User: The target is a type II toxin-antitoxin system PemK/MazF family toxin from Bacillales.

Target sequence (residues unprefixed): MMEMEKKASFRNGKQIQMFVKRGELWRADLSGLDAFNRREVILLILQNDMGNRFSPTSIAVLSAKEDQEDDQYIETIYRKTSYGFLKIRLDVCQLSTIDKRGRLIERLGRVNDRILENIERKYAVLLKGA

Starting antibody Fv (heavy chain H:, light chain L:, each numbered sequentially): VH: QVQLVQSGAEVKKPGSSVKVSCKASGGRLSYYQFSWVRQAPGQGLEWMGSILIVKGLANYAQKFQGRVTITADESTSTAYMELSSLRSEDTAVYYCARLNLFYLKHWGQGTLVTVSS VL: DIQMTQSPSSVSASVGDRVTITCRASQGIKKNLNWYQQKPGKAPKLLIYAASFLSSGVPSRFSGSGSGTDFTLTISSLQPEDFATYYCQQPKLPWTFGQGTKVEIK

Folding the sequences together gives this model.
Amino acid sequence: MMEMEKKASFRNGKQIQMFVKRGELWRADLSGLDAFNRREVILLILQNDMGNRFSPTSIAVLSAKEDQEDDQYIETIYRKTSYGFLKIRLDVCQLSTIDKRGRLIERLGRVNDRILENIERKYAVLLKGA
Amino acid sequence: QVQLVQSGAEVKKPGSSVKVSCKASGGRLSYYQFSWVRQAPGQGLEWMGSILIVKGLANYAQKFQGRVTITADESTSTAYMELSSLRSEDTAVYYCARLNLFYLKHWGQGTLVTVSS
Amino acid sequence: DIQMTQSPSSVSASVGDRVTITCRASQGIKKNLNWYQQKPGKAPKLLIYAASFLSSGVPSRFSGSGSGTDFTLTISSLQPEDFATYYCQQPKLPWTFGQGTKVEIK
């Protein structure tokens, strides 16, 4: 995989872009951003790949707080990772713009289109006016 | 607040099996993964395996593959670890712990299993 | 498998001393490194996760640093309750722990 060759940081005055793609799951540091004062979370990149290509930021859905009860806005994902099988609960009510370079720690994988469609349906309900 | 209470100490003969229980209180068992870690007397910590309860999926350390079975019962909020074909080297304190993403924050009190003739 | 090597194996120290424990991974693990404290007869207690984040309720005299292969746990001013064994741990399968560092009374 070419992830390391495409990942970069800003050094020596040169601007470097970090590549993420819609549907990717990431470990992230949300210091100072998370409403529940959490530091490490899992997030899912929702921004389309045209937006992701050149922006220093992306739009992501954050994981639910531990012990938060399920409701219609929680999308649950089970993933095999190098850490083992993870249960990831995404709370579509927790939408954030995140700085890719400063906050993204490690890519965990990419979800299938069914998961993205489920999330889109939840947003259709959440964001519909009256 | 989550508490993990393990079954009591056991003395076993070589060649037998042991099944240690770990009962969780405070929260739904299906929201969590559990790990089992053991510690032989005077030794360090050794990961044995983990389970994702809602899917019944377990990962085992290669050293224990074929001898360990990790299960859970959601109705009683109890996780189990069974180790078969016991040897004297299996004498250890066995801990269950709740996995929170990538670390073990809540630990049971430990269960001493002694394997001797 | 990723091997975790701690040093020193033990350290004798007095209350008020600064204590530093190191942990080295056999291959790069970024910041995927946890620290646990264990007192005799007790279960381990999480101190630090993701190399540098203090677990809730852990005193600020504990700090962690490092990335890649080299990591450090520091106790800035040792207290009587800090005499214990400390373990580093990496969470990629298979999970591995360092062999432990015992901090004992001088």

Expert: All structures and binding effects here are computed, not measured.

User: What happens to binding in the H:Tyr32His variant?

Expert: It likely stays put. In CDR-H1, the tyrosine hydrogen-bonds to the target's Asp67, while the shorter histidine only grazes Glu66. That bond seems dispensable.

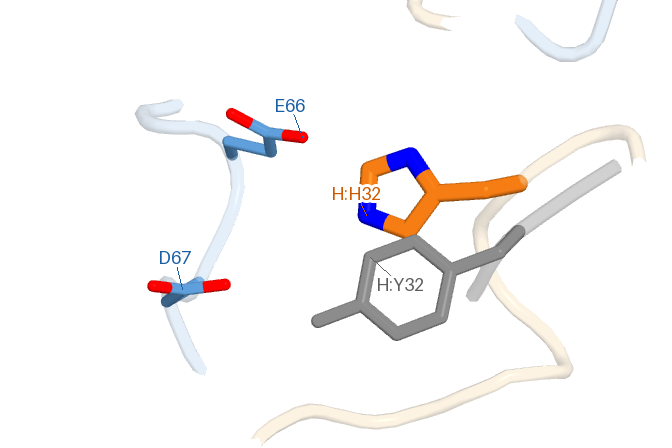
H:Tyr32His near Glu66 and Asp67, with the old side chain gray, the new one orange and target residues blue. Dashes in these pictures mark polar contacts in a single prediction; the discussion ignores those that don't recur across predictions.

User: Should I prioritize H:Leu57Tyr when choosing which binders to make?

Expert: No particular reason; predicted binding is about the same. Both side chains rest against Phe85 from CDR-H2, and the ring finds no new partner.

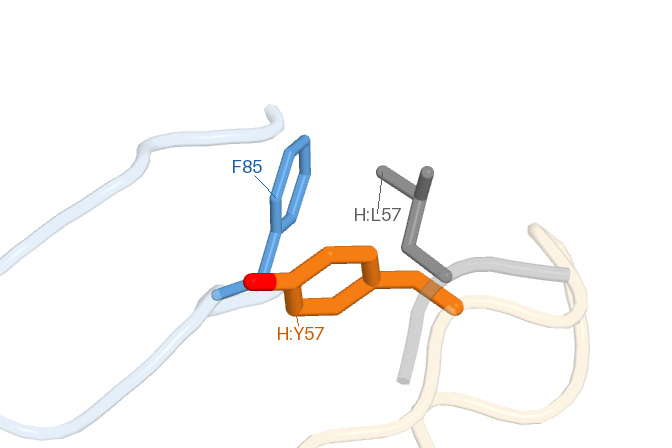
H:Leu57Tyr beside Phe85.

User: True or false: with H:Ser30Gln, H:Tyr31Arg and L:Leu93Gly, the binder no longer binds as well as the running best.

Expert: True, predicted binding is much weaker. H:Gln30 loses a backbone hydrogen bond to Lys87, and H:Arg31 trades packing against Asp70 for a salt bridge with Glu69. L:Gly93 keeps its backbone bond to Ser82 but has no side chain to cover Tyr83 and Gly84. The losses probably outweigh the new charge pair, though no replacement can be singled out.

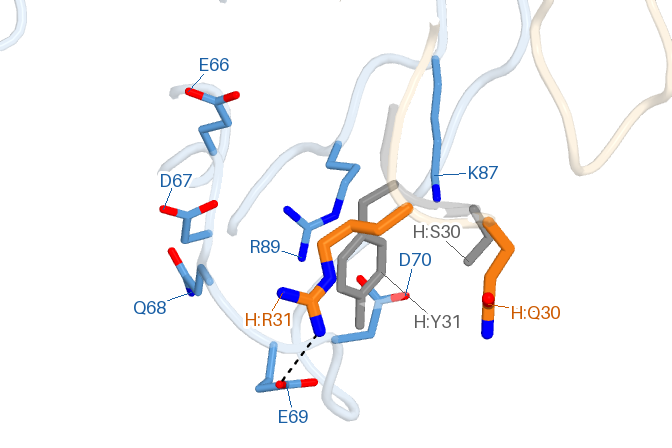
H:Tyr31Arg and H:Ser30Gln near Glu69, Asp70 and Lys87.

User: How does binding respond to L:Leu93Val?

Expert: It likely holds steady. This CDR-L3 valine loses Gly84 but keeps the Tyr83 contact and the backbone bond to Ser82, so a smaller hydrophobic side chain appears sufficient.

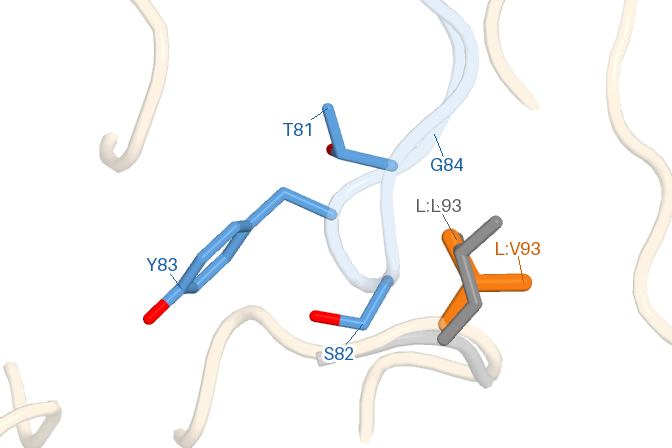
L:Leu93Val beside Ser82, Tyr83 and Gly84.

User: Is H:Phe102Glu worth prioritizing?

Expert: No, predicted binding falls sharply. The CDR-H3 phenylalanine nestles among Arg27, Glu40, Tyr83 and Leu86, and with glutamate the complex cannot be modelled reliably. Removing the ring and placing an acid near Glu40 plausibly both hurt.

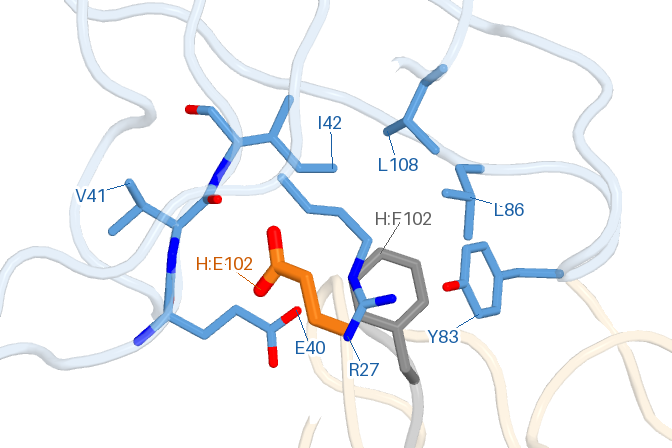
H:Phe102Glu at the site around Arg27, Glu40, Tyr83 and Leu86.

User: True or false: L:Lys92Leu binds less well than the running best.

Expert: False; it is predicted to bind about as well. Leucine gives up the salt bridge with Glu106 but still touches Tyr83 and adds Ser82, which may compensate.

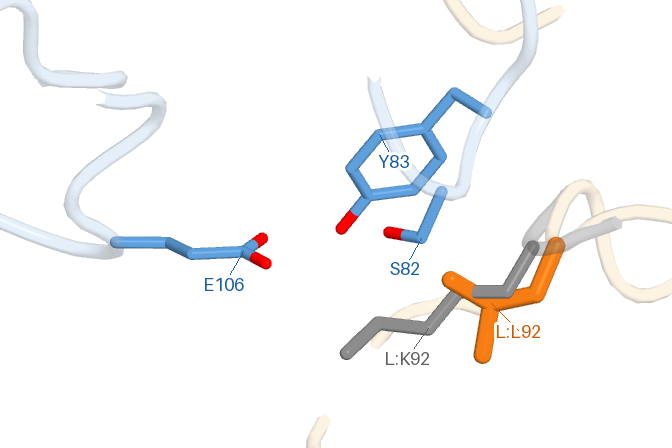
L:Lys92Leu near Ser82, Tyr83 and Glu106.

User: What happens with H:Asn59Ser, L:Lys30Glu and L:Leu93Val together?

Expert: Binding likely stays put. H:Ser59 only brushes Gly84 and Phe85, as asparagine does, and L:Val93 behaves as before. L:Glu30 brings a like charge near Glu106, but the lysine it replaces hardly engages that residue, so this may be a forgiving edge.

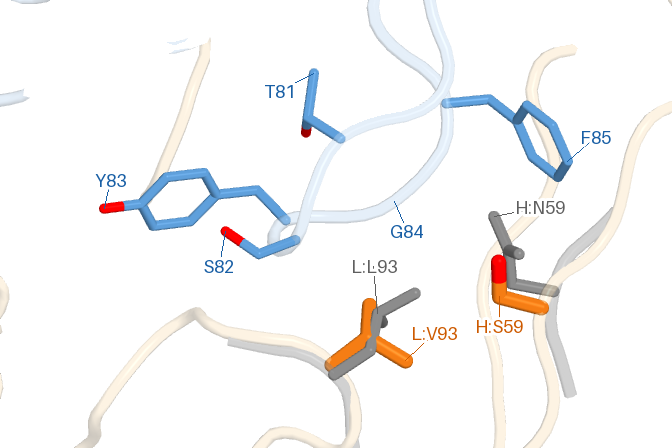
L:Leu93Val and H:Asn59Ser near Ser82, Tyr83, Gly84 and Phe85.

User: Should I prioritize H:Leu101Phe?

Expert: Yes, predicted binding rises, and this becomes the running best. The CDR-H3 leucine touches only Ile42, whereas phenylalanine also reaches Leu86 and Ile88. The larger ring probably fills this hydrophobic patch on the target's strands more completely. Elsewhere, H:Tyr31 gains contact with Glu69 and Arg89.

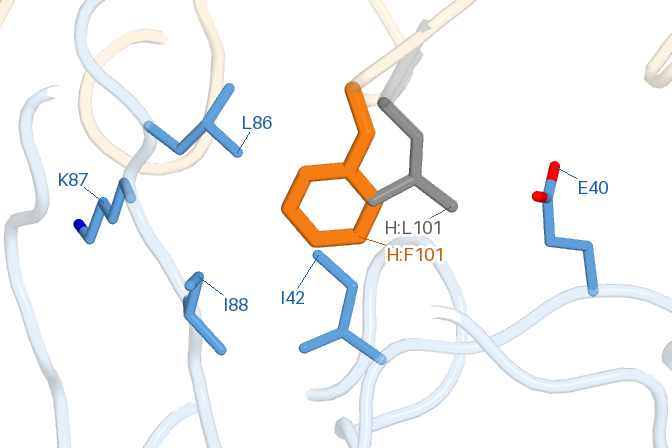
H:Leu101Phe beside Ile42, Leu86 and Ile88.

User: True or false: combining H:Lys55Trp, L:Lys92Met and L:Leu93Thr weakens binding relative to the running best.

Expert: True, predicted binding drops steeply. In the running best, H:Lys55 lies against Tyr78 and both light-chain residues meet Tyr83. The variant yields no trustworthy arrangement of the complex, so contacts cannot show which replacement is responsible.

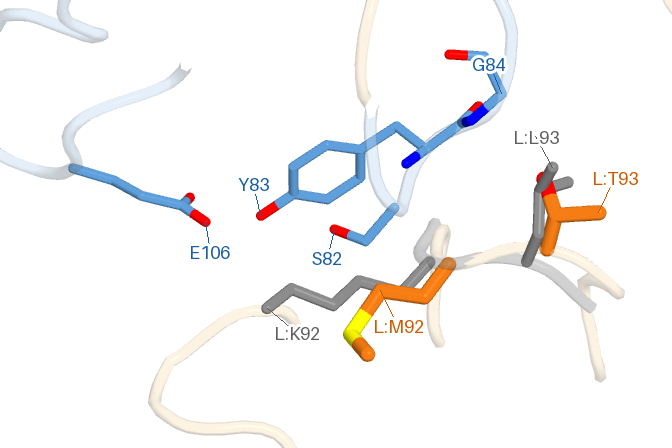
L:Leu93Thr and L:Lys92Met near Ser82, Tyr83 and Glu106.

User: What do H:Arg28Lys, H:Leu52Phe and H:Asn100Asp do to binding?

Expert: It likely goes down a long way. H:Lys28 preserves the salt bridge with Glu69, and H:Phe52 adds Lys87 to its Tyr78 and Phe85 contacts. However, H:Asp100 puts a negative charge beside Glu66, while H:Tyr31 loses Glu69 and H:Arg98 loses its salt bridge with Asp67. Repulsion from this acidic loop is a plausible cause, but is not isolated.

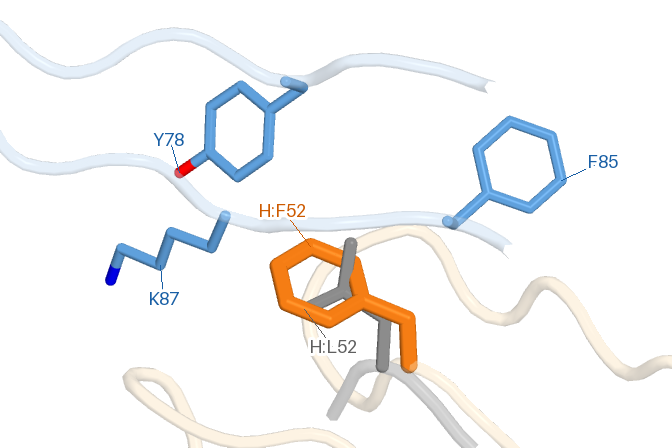
H:Leu52Phe near Tyr78, Phe85 and Lys87.

User: Does H:Val54Asp deserve priority?

Expert: Yes, predicted binding improves, so it joins H:Phe101 in the running best. In CDR-H2, valine simply leans on Tyr78. Aspartate keeps that contact, hydrogen-bonds to the tyrosine and forms a salt bridge with Lys87. An acid seems well matched to these two donors, even though H:Tyr32 loses its bond to Asp67.

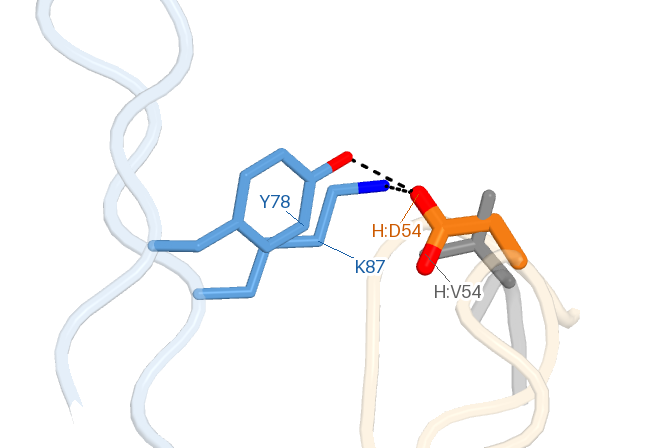
H:Val54Asp beside Tyr78 and Lys87.

User: True or false: with H:Leu52Phe, H:Asn100Ser and H:Phe102Tyr, binding falls below the running best.

Expert: True, it is predicted to fall far below. H:Ser100 gains a hydrogen bond to Glu66, but H:Phe52 slips off Tyr78 and Lys87 toward Leu86, and H:Asp54 stops packing against Tyr78. H:Tyr102 keeps Arg27, Tyr83 and Leu86 but loses Glu40, Ile42 and Leu108. Its hydroxyl may fit poorly, although H:Leu52Phe, shared with the previous losing variant, is also suspect.

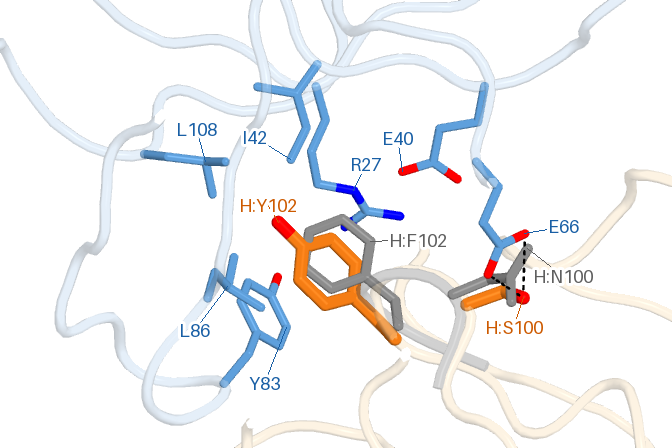
H:Phe102Tyr and H:Asn100Ser near Arg27, Ile42, Glu66 and Tyr83.

User: What happens to binding with H:Leu57Lys, L:Lys30Ile and L:Asn32Ser?

Expert: It likely goes up, and all three enter the running best. In CDR-L1, L:Ile30 settles against Glu106, which lysine only skims, and L:Ser32 retains the hydrogen bonds to Arg27 and Tyr83. L:Lys92 regains its salt bridge with Glu106, while H:Lys57 leaves Phe85 without finding a lasting partner. A closer fit around Glu106 may explain the gain, but the credit belongs to the set.

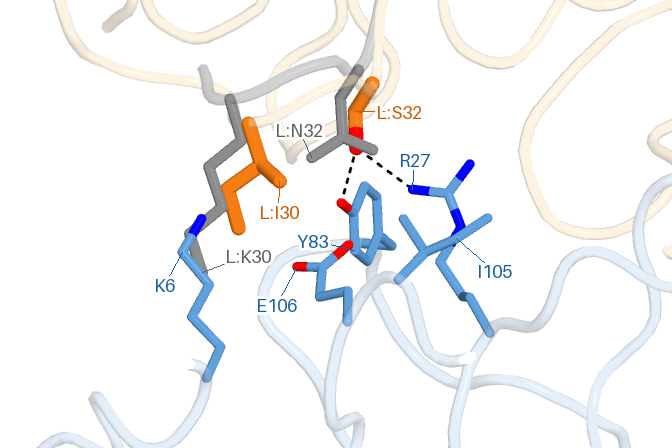
L:Asn32Ser and L:Lys30Ile near Arg27, Tyr83 and Glu106.

User: Should I prioritize L:Lys92Tyr?

Expert: No particular reason; predicted binding hardly moves. Tyrosine still lies against Ser82 and Tyr83. It exchanges the Glu106 salt bridge and Ser82 hydrogen bond for hydrogen bonds to Tyr83 and Glu106, apparently an even trade.

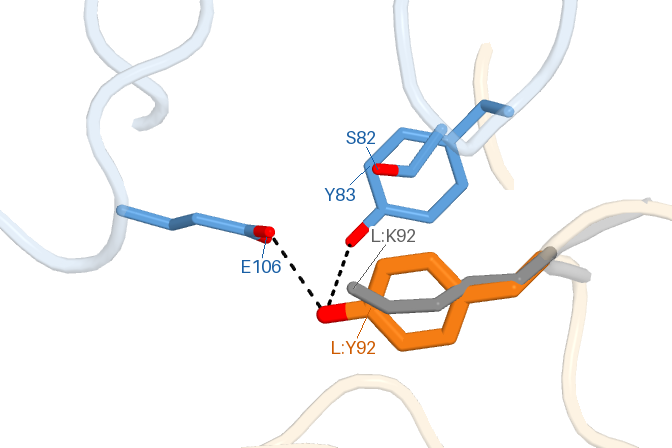
L:Lys92Tyr beside Ser82, Tyr83 and Glu106.

User: True or false: L:Lys31Arg binds less well than the running best.

Expert: False; it is expected to bind about as well. The CDR-L1 lysine has no consistent partner, and arginine reaches Ile105, a contact that seems to add little.

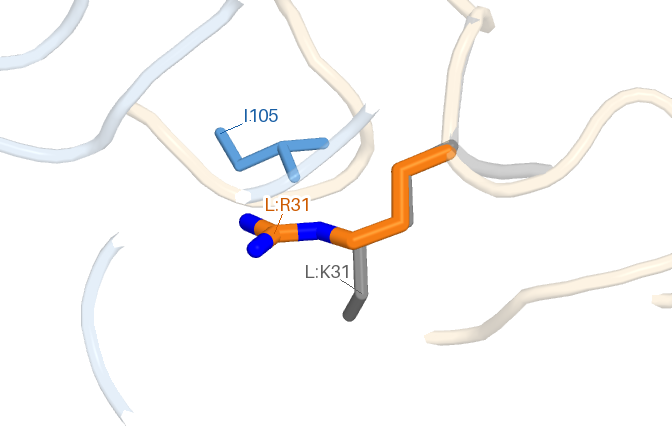
L:Lys31Arg beside Ile105.

User: How does H:Tyr103Lys affect binding?

Expert: It likely stays put. The CDR-H3 tyrosine only grazes Glu40, and lysine makes a salt bridge with it. Meanwhile H:Phe101 loses Ile88, which may cancel the benefit.

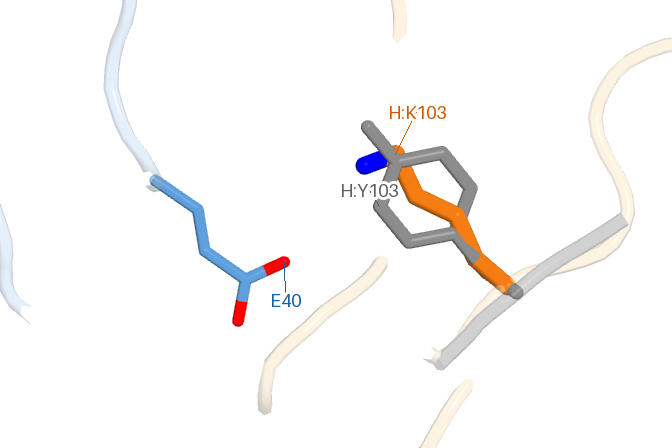
H:Tyr103Lys beside Glu40.

User: Should I prioritize H:Tyr31Leu, H:Phe101Ile and H:Phe102Gln together?

Expert: No, predicted binding falls heavily. H:Leu31 keeps Arg89 but loses the packing and hydrogen bonds with Glu69 and Asp70. H:Ile101 holds Ile42 but not Ile88, and H:Gln102 merely brushes Arg27 and Glu40. Losing these aromatic rings probably strips away much of the buried surface, though their separate shares are unknown.

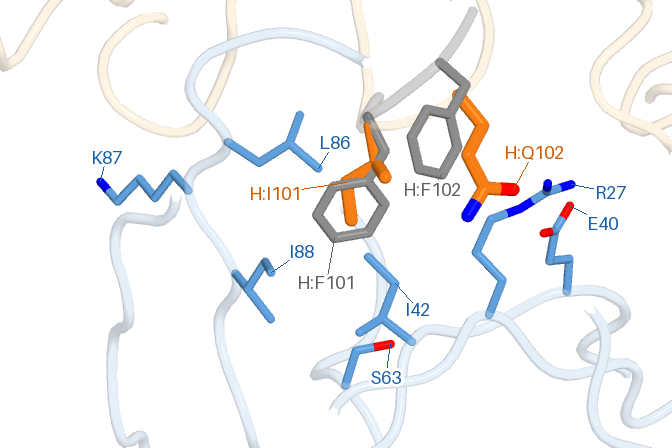
H:Phe102Gln and H:Phe101Ile near Arg27, Glu40, Ile42 and Ile88.

User: Which design is best overall?

Expert: It is the one carrying H:Val54Asp, H:Leu57Lys, H:Leu101Phe, L:Lys30Ile and L:Asn32Ser. It is predicted to bind far better than the start, with a confidently modelled interface.

Its sequence: VH: QVQLVQSGAEVKKPGSSVKVSCKASGGRLSYYQFSWVRQAPGQGLEWMGSILIDKGKANYAQKFQGRVTITADESTSTAYMELSSLRSEDTAVYYCARLNFFYLKHWGQGTLVTVSS VL: DIQMTQSPSSVSASVGDRVTITCRASQGIIKSLNWYQQKPGKAPKLLIYAASFLSSGVPSRFSGSGSGTDFTLTISSLQPEDFATYYCQQPKLPWTFGQGTKVEIK

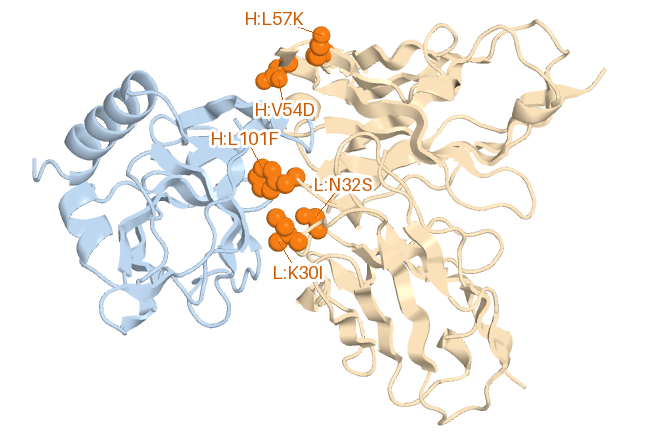
The whole final complex, with the target pale blue, the binder pale orange and side chains that differ from the start as orange spheres.

User: What does this target want from a binder?

Expert: The predictions favor two phenylalanines in CDR-H3: H:Phe101 over Ile42 and Ile88, and H:Phe102 among Arg27, Glu40, Ile42, Tyr83, Leu86 and Leu108. They also favor H:Asp54, whose acid pairs with Tyr78 and Lys87.

Around these, the best model meets the acidic Glu66 to Asp70 loop with H:Arg28, H:Tyr31 and H:Arg98. The light chain surrounds Tyr83 with hydrogen-bonding L:Ser32, L:Pro91, L:Lys92 and hydrophobic L:Leu93, and sets L:Ile30 against Glu106. Positions H:32, H:57, H:103, L:31 and L:92 tolerate the single replacements tried, so an extra contact or salt bridge is no guarantee of a gain.

The predictions argue most directly against glutamate at H:102. With less certainty, since they appear only in combinations, they also disfavor tyrosine or glutamine there, losing the ring at H:31, bulky aromatics at H:52 or H:55, glycine at L:93 and an acid at H:100 beside Glu66.